The binder covered a patch of a DUF427 domain-containing protein where short strands met several loops. This surface offered an exposed tryptophan, a few tyrosines, scattered charges and backbone groups available for hydrogen bonding.

Target sequence: MSRLIRVTLNDTLIAESNQTKSIEGNYYFPPDSIVKEHYVSSDTISHCSWKGKANYYTICGEKDVAWYYSDPLEKAKDIKGYVAFYKGKVDIEETAATS

The starting binder was a 94-residue minibinder: GAAAALEYLTEEEFIQQLFDFLKVFAKDDGLSEEELREIAEELFNFFEKKFGENFLELYNEAAEKQEEESKYPDLYSDILHKYAEKIIEEWKKR

The predicted pose of the binder on its target:
Amino acid sequence: MSRLIRVTLNDTLIAESNQTKSIEGNYYFPPDSIVKEHYVSSDTISHCSWKGKANYYTICGEKDVAWYYSDPLEKAKDIKGYVAFYKGKVDIEETAATS
Amino acid sequence: GAAAALEYLTEEEFIQQLFDFLKVFAKDDGLSEEELREIAEELFNFFEKKFGENFLELYNEAAEKQEEESKYPDLYSDILHKYAEKIIEEWKKR
Repeated sequence: MSRLIRVTLNDTLIAESNQTKSIEGNYYFPPDSIVKEHYVSSDTISHCSWKGKANYYTICGEKDVAWYYSDPLEKAKDIKGYVAFYKGKVDIEETAATS
Repeated sequence: GAAAALEYLTEEEFIQQLFDFLKVFAKDDGLSEEELREIAEELFNFFEKKFGENFLELYNEAAEKQEEESKYPDLYSDILHKYAEKIIEEWKKR
């Protein structure tokens, strides 16, 4: 059972999902769970030895707030297109299921 | 009040993150969820033996610095990936 995870940047909702995957301490959000109107592609890239090449988004005018793997290596195929966020640049909240 | 954005992981929380990582990394290795939890614990114990009993404290400090200005979000991913492969291979020989 997954909890609902919400991501805000300066009080603007930028992602929300109960279908995230947790990898290496980061929540990876399905591509259909991001609020795309706030996202702009960045020229920044990086490489992970087992996930592959990461591309980045600028969000709400903040540079390189998030990354994703558009064509991941084999072991990371299940997170193709999933978006993760720098925890120091956004606010991430879990919503409790009941009171 | 202003809450700190960074939280240091407890041992239990770190082992949970290793398990979550193994569910993705070792998905096709034919290992049960119970086996992956045991491997996560072995991996943590291996890190303590290899890097010292203060390993988790040092990891938390490095992760905090990585989150501030890192261009490489997977700083420890190469180390984790290397030793996870080794422990999985050894586990399968049992």

Its first helix lay against target Ser22 to Gly25 and Trp50, its third helix reached Lys87 and Gly88, and the following loop and fourth helix met His47 to Lys51. All structures and effects described here came from computation, not experiment. Each design was built on the baseline, the best sequence up to that point, and compared with it. Substitutions always refer to the binder, and the residues they touched belong to the target.

The first design combined Asp20→Ser and Val24→Phe in the first helix with Asp78→Thr in the fourth. Asp20 had rested against Ser22, Val24 against Ile23 and Trp50, and Asp78 had hydrogen-bonded to Ser49. Predicted affinity fell sharply. No reliable binding mode emerged; phenylalanine may have crowded a space suited to valine, though three changes shared the blame.

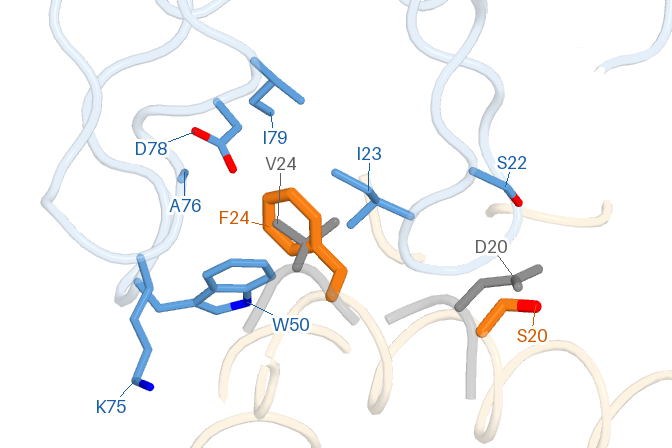
Val24→Phe and Asp20→Ser near target Ser22, Ile23 and Trp50, with old side chains gray, new ones orange and target residues blue. Here and below, any dashes link polar atoms that lie close in one sampled model; a bond that most other predictions lack is treated as absent in the text.

Phe25→Trp and Leu80→Ser altered a ring lying against Trp50 and Lys75 and a fourth-helix leucine touching Glu24. The design ranked worse, and its placement was uncertain. The larger ring may have fitted poorly, or serine may have offered too little packing surface.

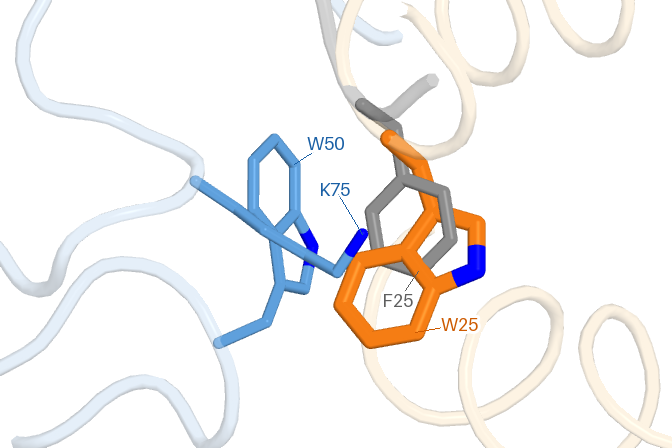
Phe25→Trp beside target Trp50 and Lys75.

Next came Gln17→Lys, Asp20→Glu and Ser70→Val. Gln17 had hydrogen-bonded to the Gly25 backbone, Asp20 had touched Ser22, and the backbone of loop residue Ser70 had bonded to Tyr86. The predicted effect was strongly negative. With no dependable pose the cause was unclear, although branched valine could have strained the loop.

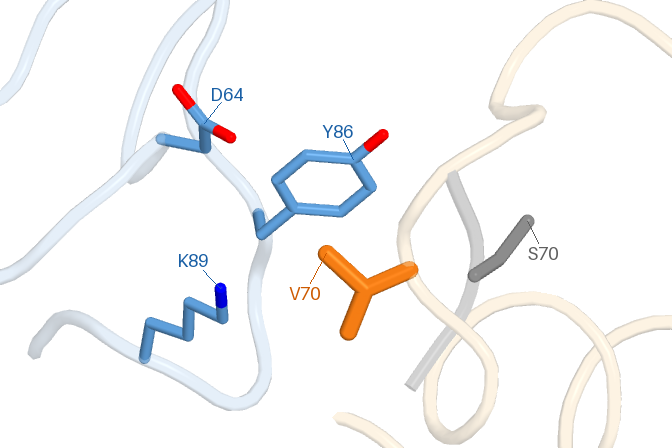
Ser70→Val near target Asp64, Tyr86 and Lys89.

Gln17→Ala and Glu67→Gly replaced two helical residues that bonded to target backbone, at Gly25 and at Lys87 and Gly88 respectively. This pair ranked far worse. The complex could not be modelled with confidence, plausibly because neither replacement had a side chain able to hydrogen-bond.

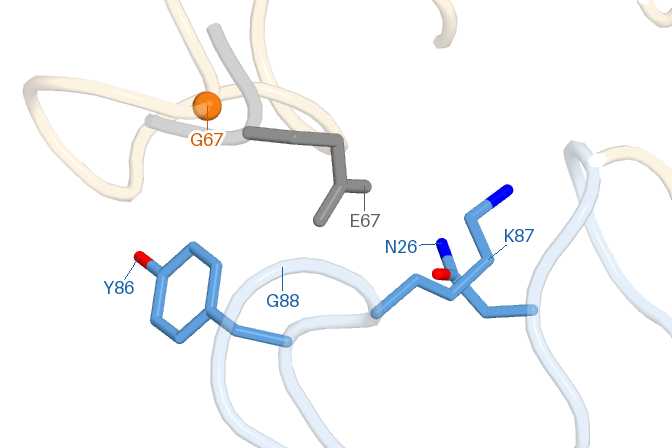
Glu67→Gly, laid onto the earlier design's pose, near target Asn26, Lys87 and Gly88.

Glu67→Gln revisited the contact with Lys87 and Gly88, alongside Lys71→Leu at a loop residue whose backbone bonded to Tyr56. Predicted affinity rose, and both substitutions entered the baseline. Gln67 kept the Lys87 backbone bond and added one to Asn26, perhaps because an amide can donate as well as accept. The Leu71 backbone bonded to Tyr86, while binder Ser70 lost that bond and binder Phe21 lost contact with Glu24.

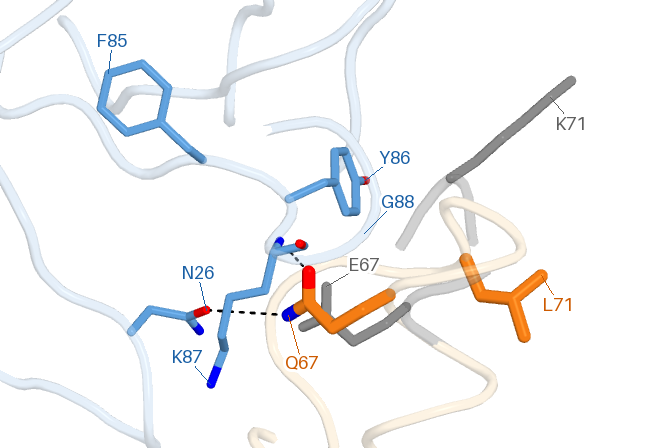
Glu67→Gln and Lys71→Leu near target Asn26, Tyr86, Lys87 and Gly88.

Asp74→Tyr was paired with Glu85→Phe. In the loop, Asp74 had formed a salt bridge with Lys51 and a hydrogen bond with Tyr69, despite sitting near the like-charged Glu24; Glu85 had no lasting partner. The result was a steep fall in predicted affinity, without a trustworthy pose. Tyrosine may have been too bulky for this polar site.

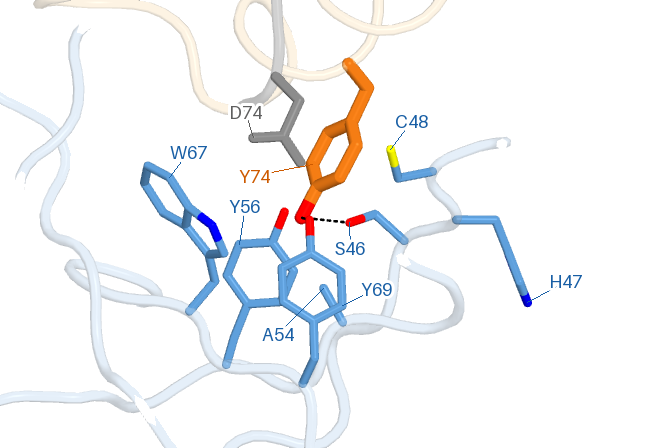
Asp74→Tyr among target Ser46, His47, Cys48 and Tyr69.

Ala3→Gly changed a residue with no consistent target contact, and Ser70→Gly one that leaned on Tyr86. The predicted effect was positive, so both were carried forward. Gly70 regained the backbone bond to Tyr86, while Gly3 only grazed Gly88 and Val90. Glycine's flexibility may have let the loop settle, although neither change was tested alone.

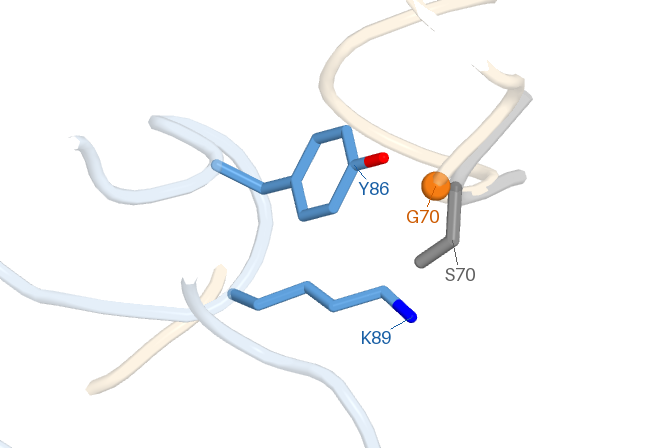
Ser70→Gly near target Tyr86 and Lys89.

With Gln67→Gly and Tyr72→His, the next design changed the glutamine bonded to Asn26, Lys87 and Gly88 and a loop ring lying against Thr44, Ser46 and Tyr56. It ranked much worse. Both new residues made only faint contact, and the bonds from binder Gln17 to Gly25 and binder Gly70 to Tyr86 disappeared. A second setback involving Gly67 suggested that this position needed its side chain.

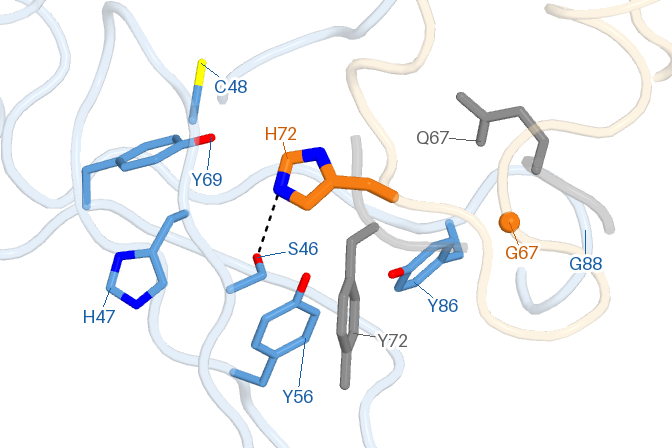
Tyr72→His and Gln67→Gly near target Ser46, His47, Tyr56, Tyr86 and Gly88.

Phe21→Leu, Lys27→Leu and Tyr59→Glu came together. Phe21 had rested on Trp50, Lys27 had touched target Asp78, and Tyr59 had brushed Glu24. Predicted affinity dropped heavily, and no credible arrangement was found. Losing an aromatic partner for Trp50, removing a favorable charge and placing an acid near Glu24 were all possible causes.

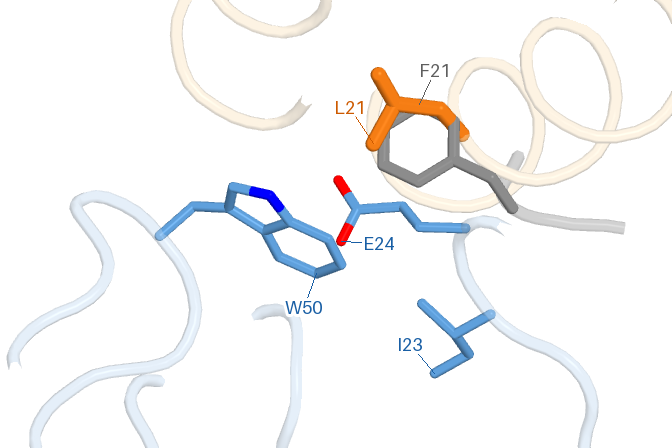
Phe21→Leu beside target Ile23, Glu24 and Trp50.

Leu6→Val, Gly70→Arg and Leu80→Met affected contacts with Lys87, Tyr86 and Glu24, respectively. Their predicted effect was negative. Val6 and Met80 had no stable partners. Arg70 bonded to the Lys63 backbone and lay against Tyr86, but approached Lys89, where repulsion may have offset those gains. Binder Gln67 also gained contact with Tyr86 but lost its backbone bond to Gly88.

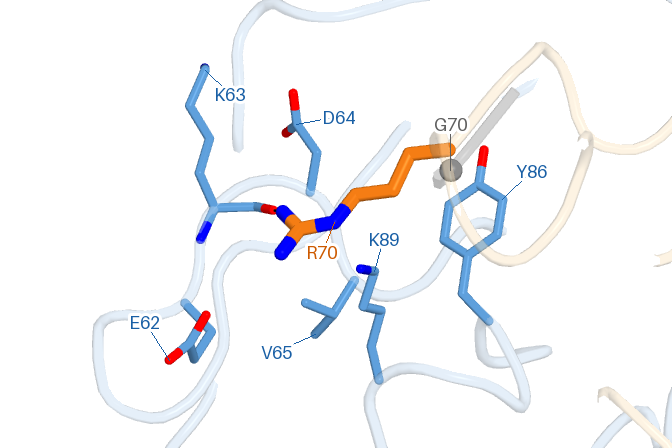
Gly70→Arg near target Lys63, Tyr86 and Lys89.

Glu68→Trp, Asp78→Glu and Leu80→Phe enlarged three helical residues. Glu68 had skimmed Gly88 and Lys89, Asp78 had bonded to the side chain and backbone of Ser49, and Leu80 had met Glu24. The design ranked below the baseline. Trp68 settled against Gly88 and Glu78 kept both bonds, but Phe80 scarcely reached Glu24, so weaker packing there may have contributed.

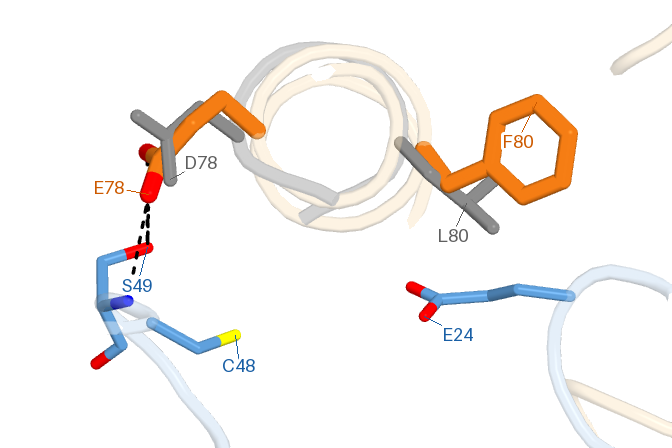
Asp78→Glu and Leu80→Phe near target Glu24, Cys48 and Ser49.

Another design carried Leu6→Ile, Gln66→Lys and Asp74→Ile. Leu6 had touched Lys87, while Gln66 and, in this baseline, Asp74 had only light contact with Tyr86 and Cys48. A large negative effect was predicted, and the binder's position was unresolved. Isoleucine may have suited the polar surroundings of position 74 poorly.

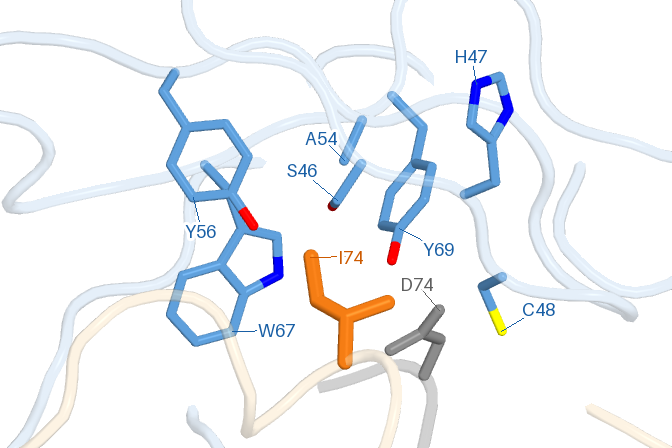
Asp74→Ile among target Ser46, His47, Cys48 and Tyr69.

Tyr72→Leu replaced the ring against Thr44, Ser46 and Tyr56, and Ser77→His a fourth-helix hydroxyl bonded to Glu24. The ranking was far worse, with no convincing pose. Leucine may have fitted badly, or histidine may have crowded the space serine occupied.

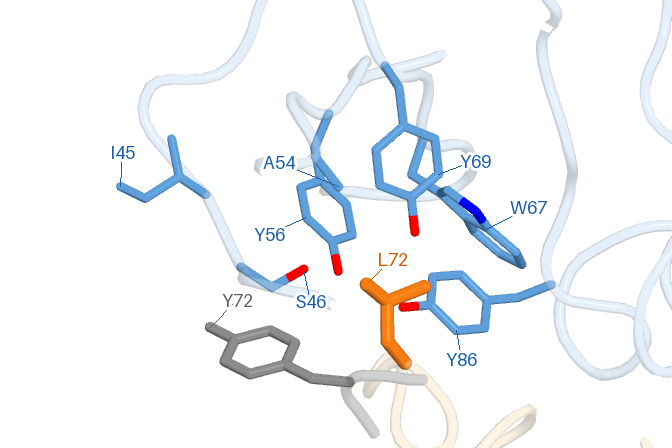
Tyr72→Leu near target Ser46, Tyr56 and Trp67.

Glu7→Pro, Glu68→Thr and Glu69→Gln removed three acids. Glu7 had no persistent contact, Glu68 had brushed Gly88 and Lys89, and Glu69 had brushed Lys89. This design ranked better and became the baseline. The new residues touched the target just as little, though binder Gln17 gained contact with Glu24. The contacts did not clearly explain the improvement.

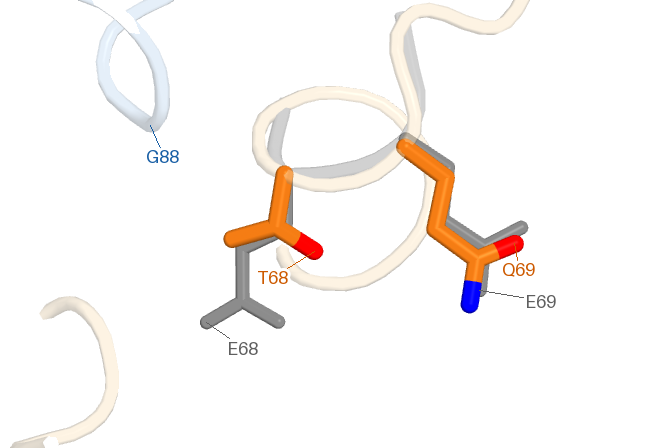
Glu68→Thr and Glu69→Gln near target Gly88.

Ala2→Lys and Ile87→Val, both at positions without regular target contact, accompanied Asp74→His. Here Asp74 had engaged Cys48, Lys51 and Tyr69, close to Glu24. Predicted affinity fell a long way. The Lys2 backbone bonded to Asp91, and His74 bonded to the His47 backbone and touched Cys48, but the salt bridge was gone. Binder Gln17 lost Glu24 and Gly25, and binder Phe21 lost Glu24, suggesting that the first helix had shifted.

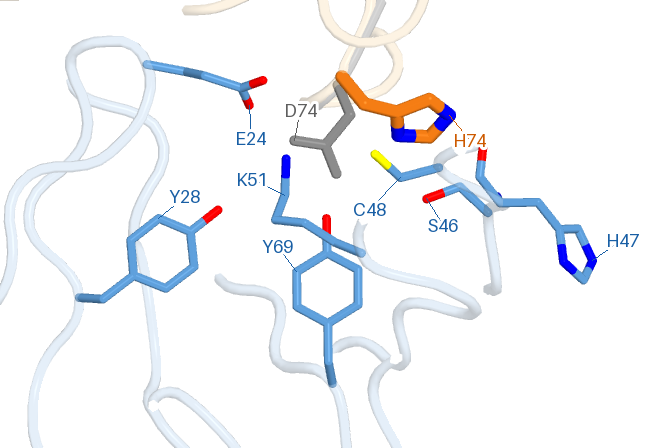
Asp74→His near target His47, Cys48, Lys51 and Tyr69.

Ala2→Lys and Asp74→His were then combined with Leu6→Val, at the leucine touching Lys87. The predicted effect was negative. Val6 retained that contact, Lys2 grazed Asp91, and His74 lay along Ser46 to Cys48, bonding to the His47 backbone. Binder Gln17 again lost Glu24 and Gly25, which may have contributed.

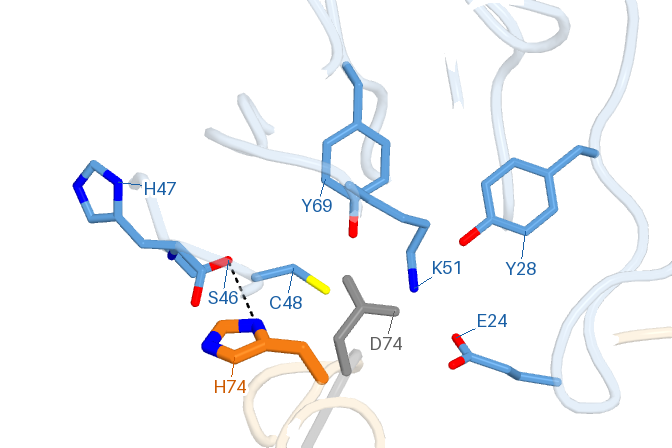
Asp74→His beside target Ser46, His47, Cys48 and Lys51.

The same pair, Ala2→Lys and Asp74→His, also appeared with Tyr72→Ser, at the ring resting on Ser46. Predicted affinity was essentially unchanged, and the baseline stayed. Lys2 and Ser72 made only glancing contacts, while His74 hydrogen-bonded to Ser46 and Tyr69 and nestled against His47 and Cys48. Shrinking residue 72 may have given histidine room to compensate for the lost salt bridge.

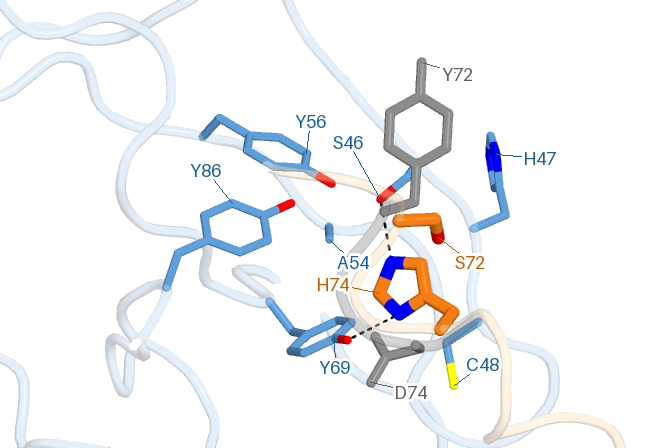
Asp74→His and Tyr72→Ser near target Ser46, His47, Tyr56 and Tyr69.

The best design overall carried Ala3→Gly, Glu7→Pro, Glu67→Gln, Glu68→Thr, Glu69→Gln, Ser70→Gly and Lys71→Leu. It ranked far better than the start, with a confidently predicted interface.

Final sequence: GAGAALPYLTEEEFIQQLFDFLKVFAKDDGLSEEELREIAEELFNFFEKKFGENFLELYNEAAEKQQTQGLYPDLYSDILHKYAEKIIEEWKKR

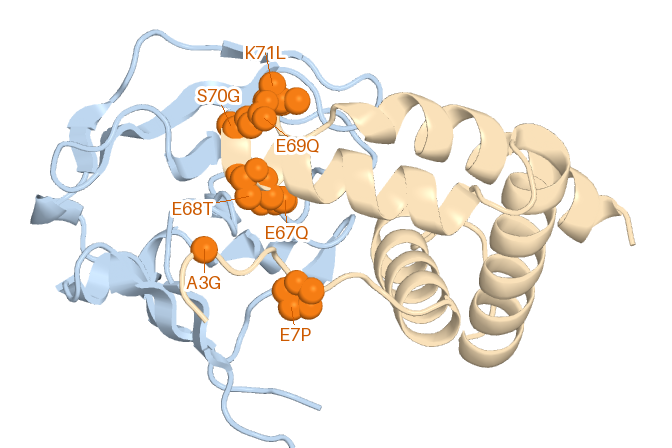
The whole final complex, with the target pale blue, the binder pale orange and side chains differing from the start as orange spheres.

The predictions favored hydrophobic side chains around target Trp50, supplied by binder Phe21, Val24 and Phe25, with His81 alongside. They also favored polar partners for exposed target backbone: Gln17 for Gly25, Asp78 for Ser49, and Gln67 for Lys87 and the nearby Asn26 side chain. In the binder's loop, Gly70 and Leu71 presented backbone to target Tyr86, Pro73 met Tyr56 and Trp67, and Asp74 paired with Lys51 and Tyr69. Binder Leu6 and Leu80 supplied packing against Lys87 and Glu24.

The predictions disfavored designs with glycine at binder position 67, valine or arginine at 70, tyrosine or isoleucine at 74, replacements for Leu80, or resized side chains around target Trp50. His74 broke even only alongside Ser72. Since every design combined substitutions, these preferences remained inferences, but together they favored preserving the hydrophobic patch while refining the third helix and its loop.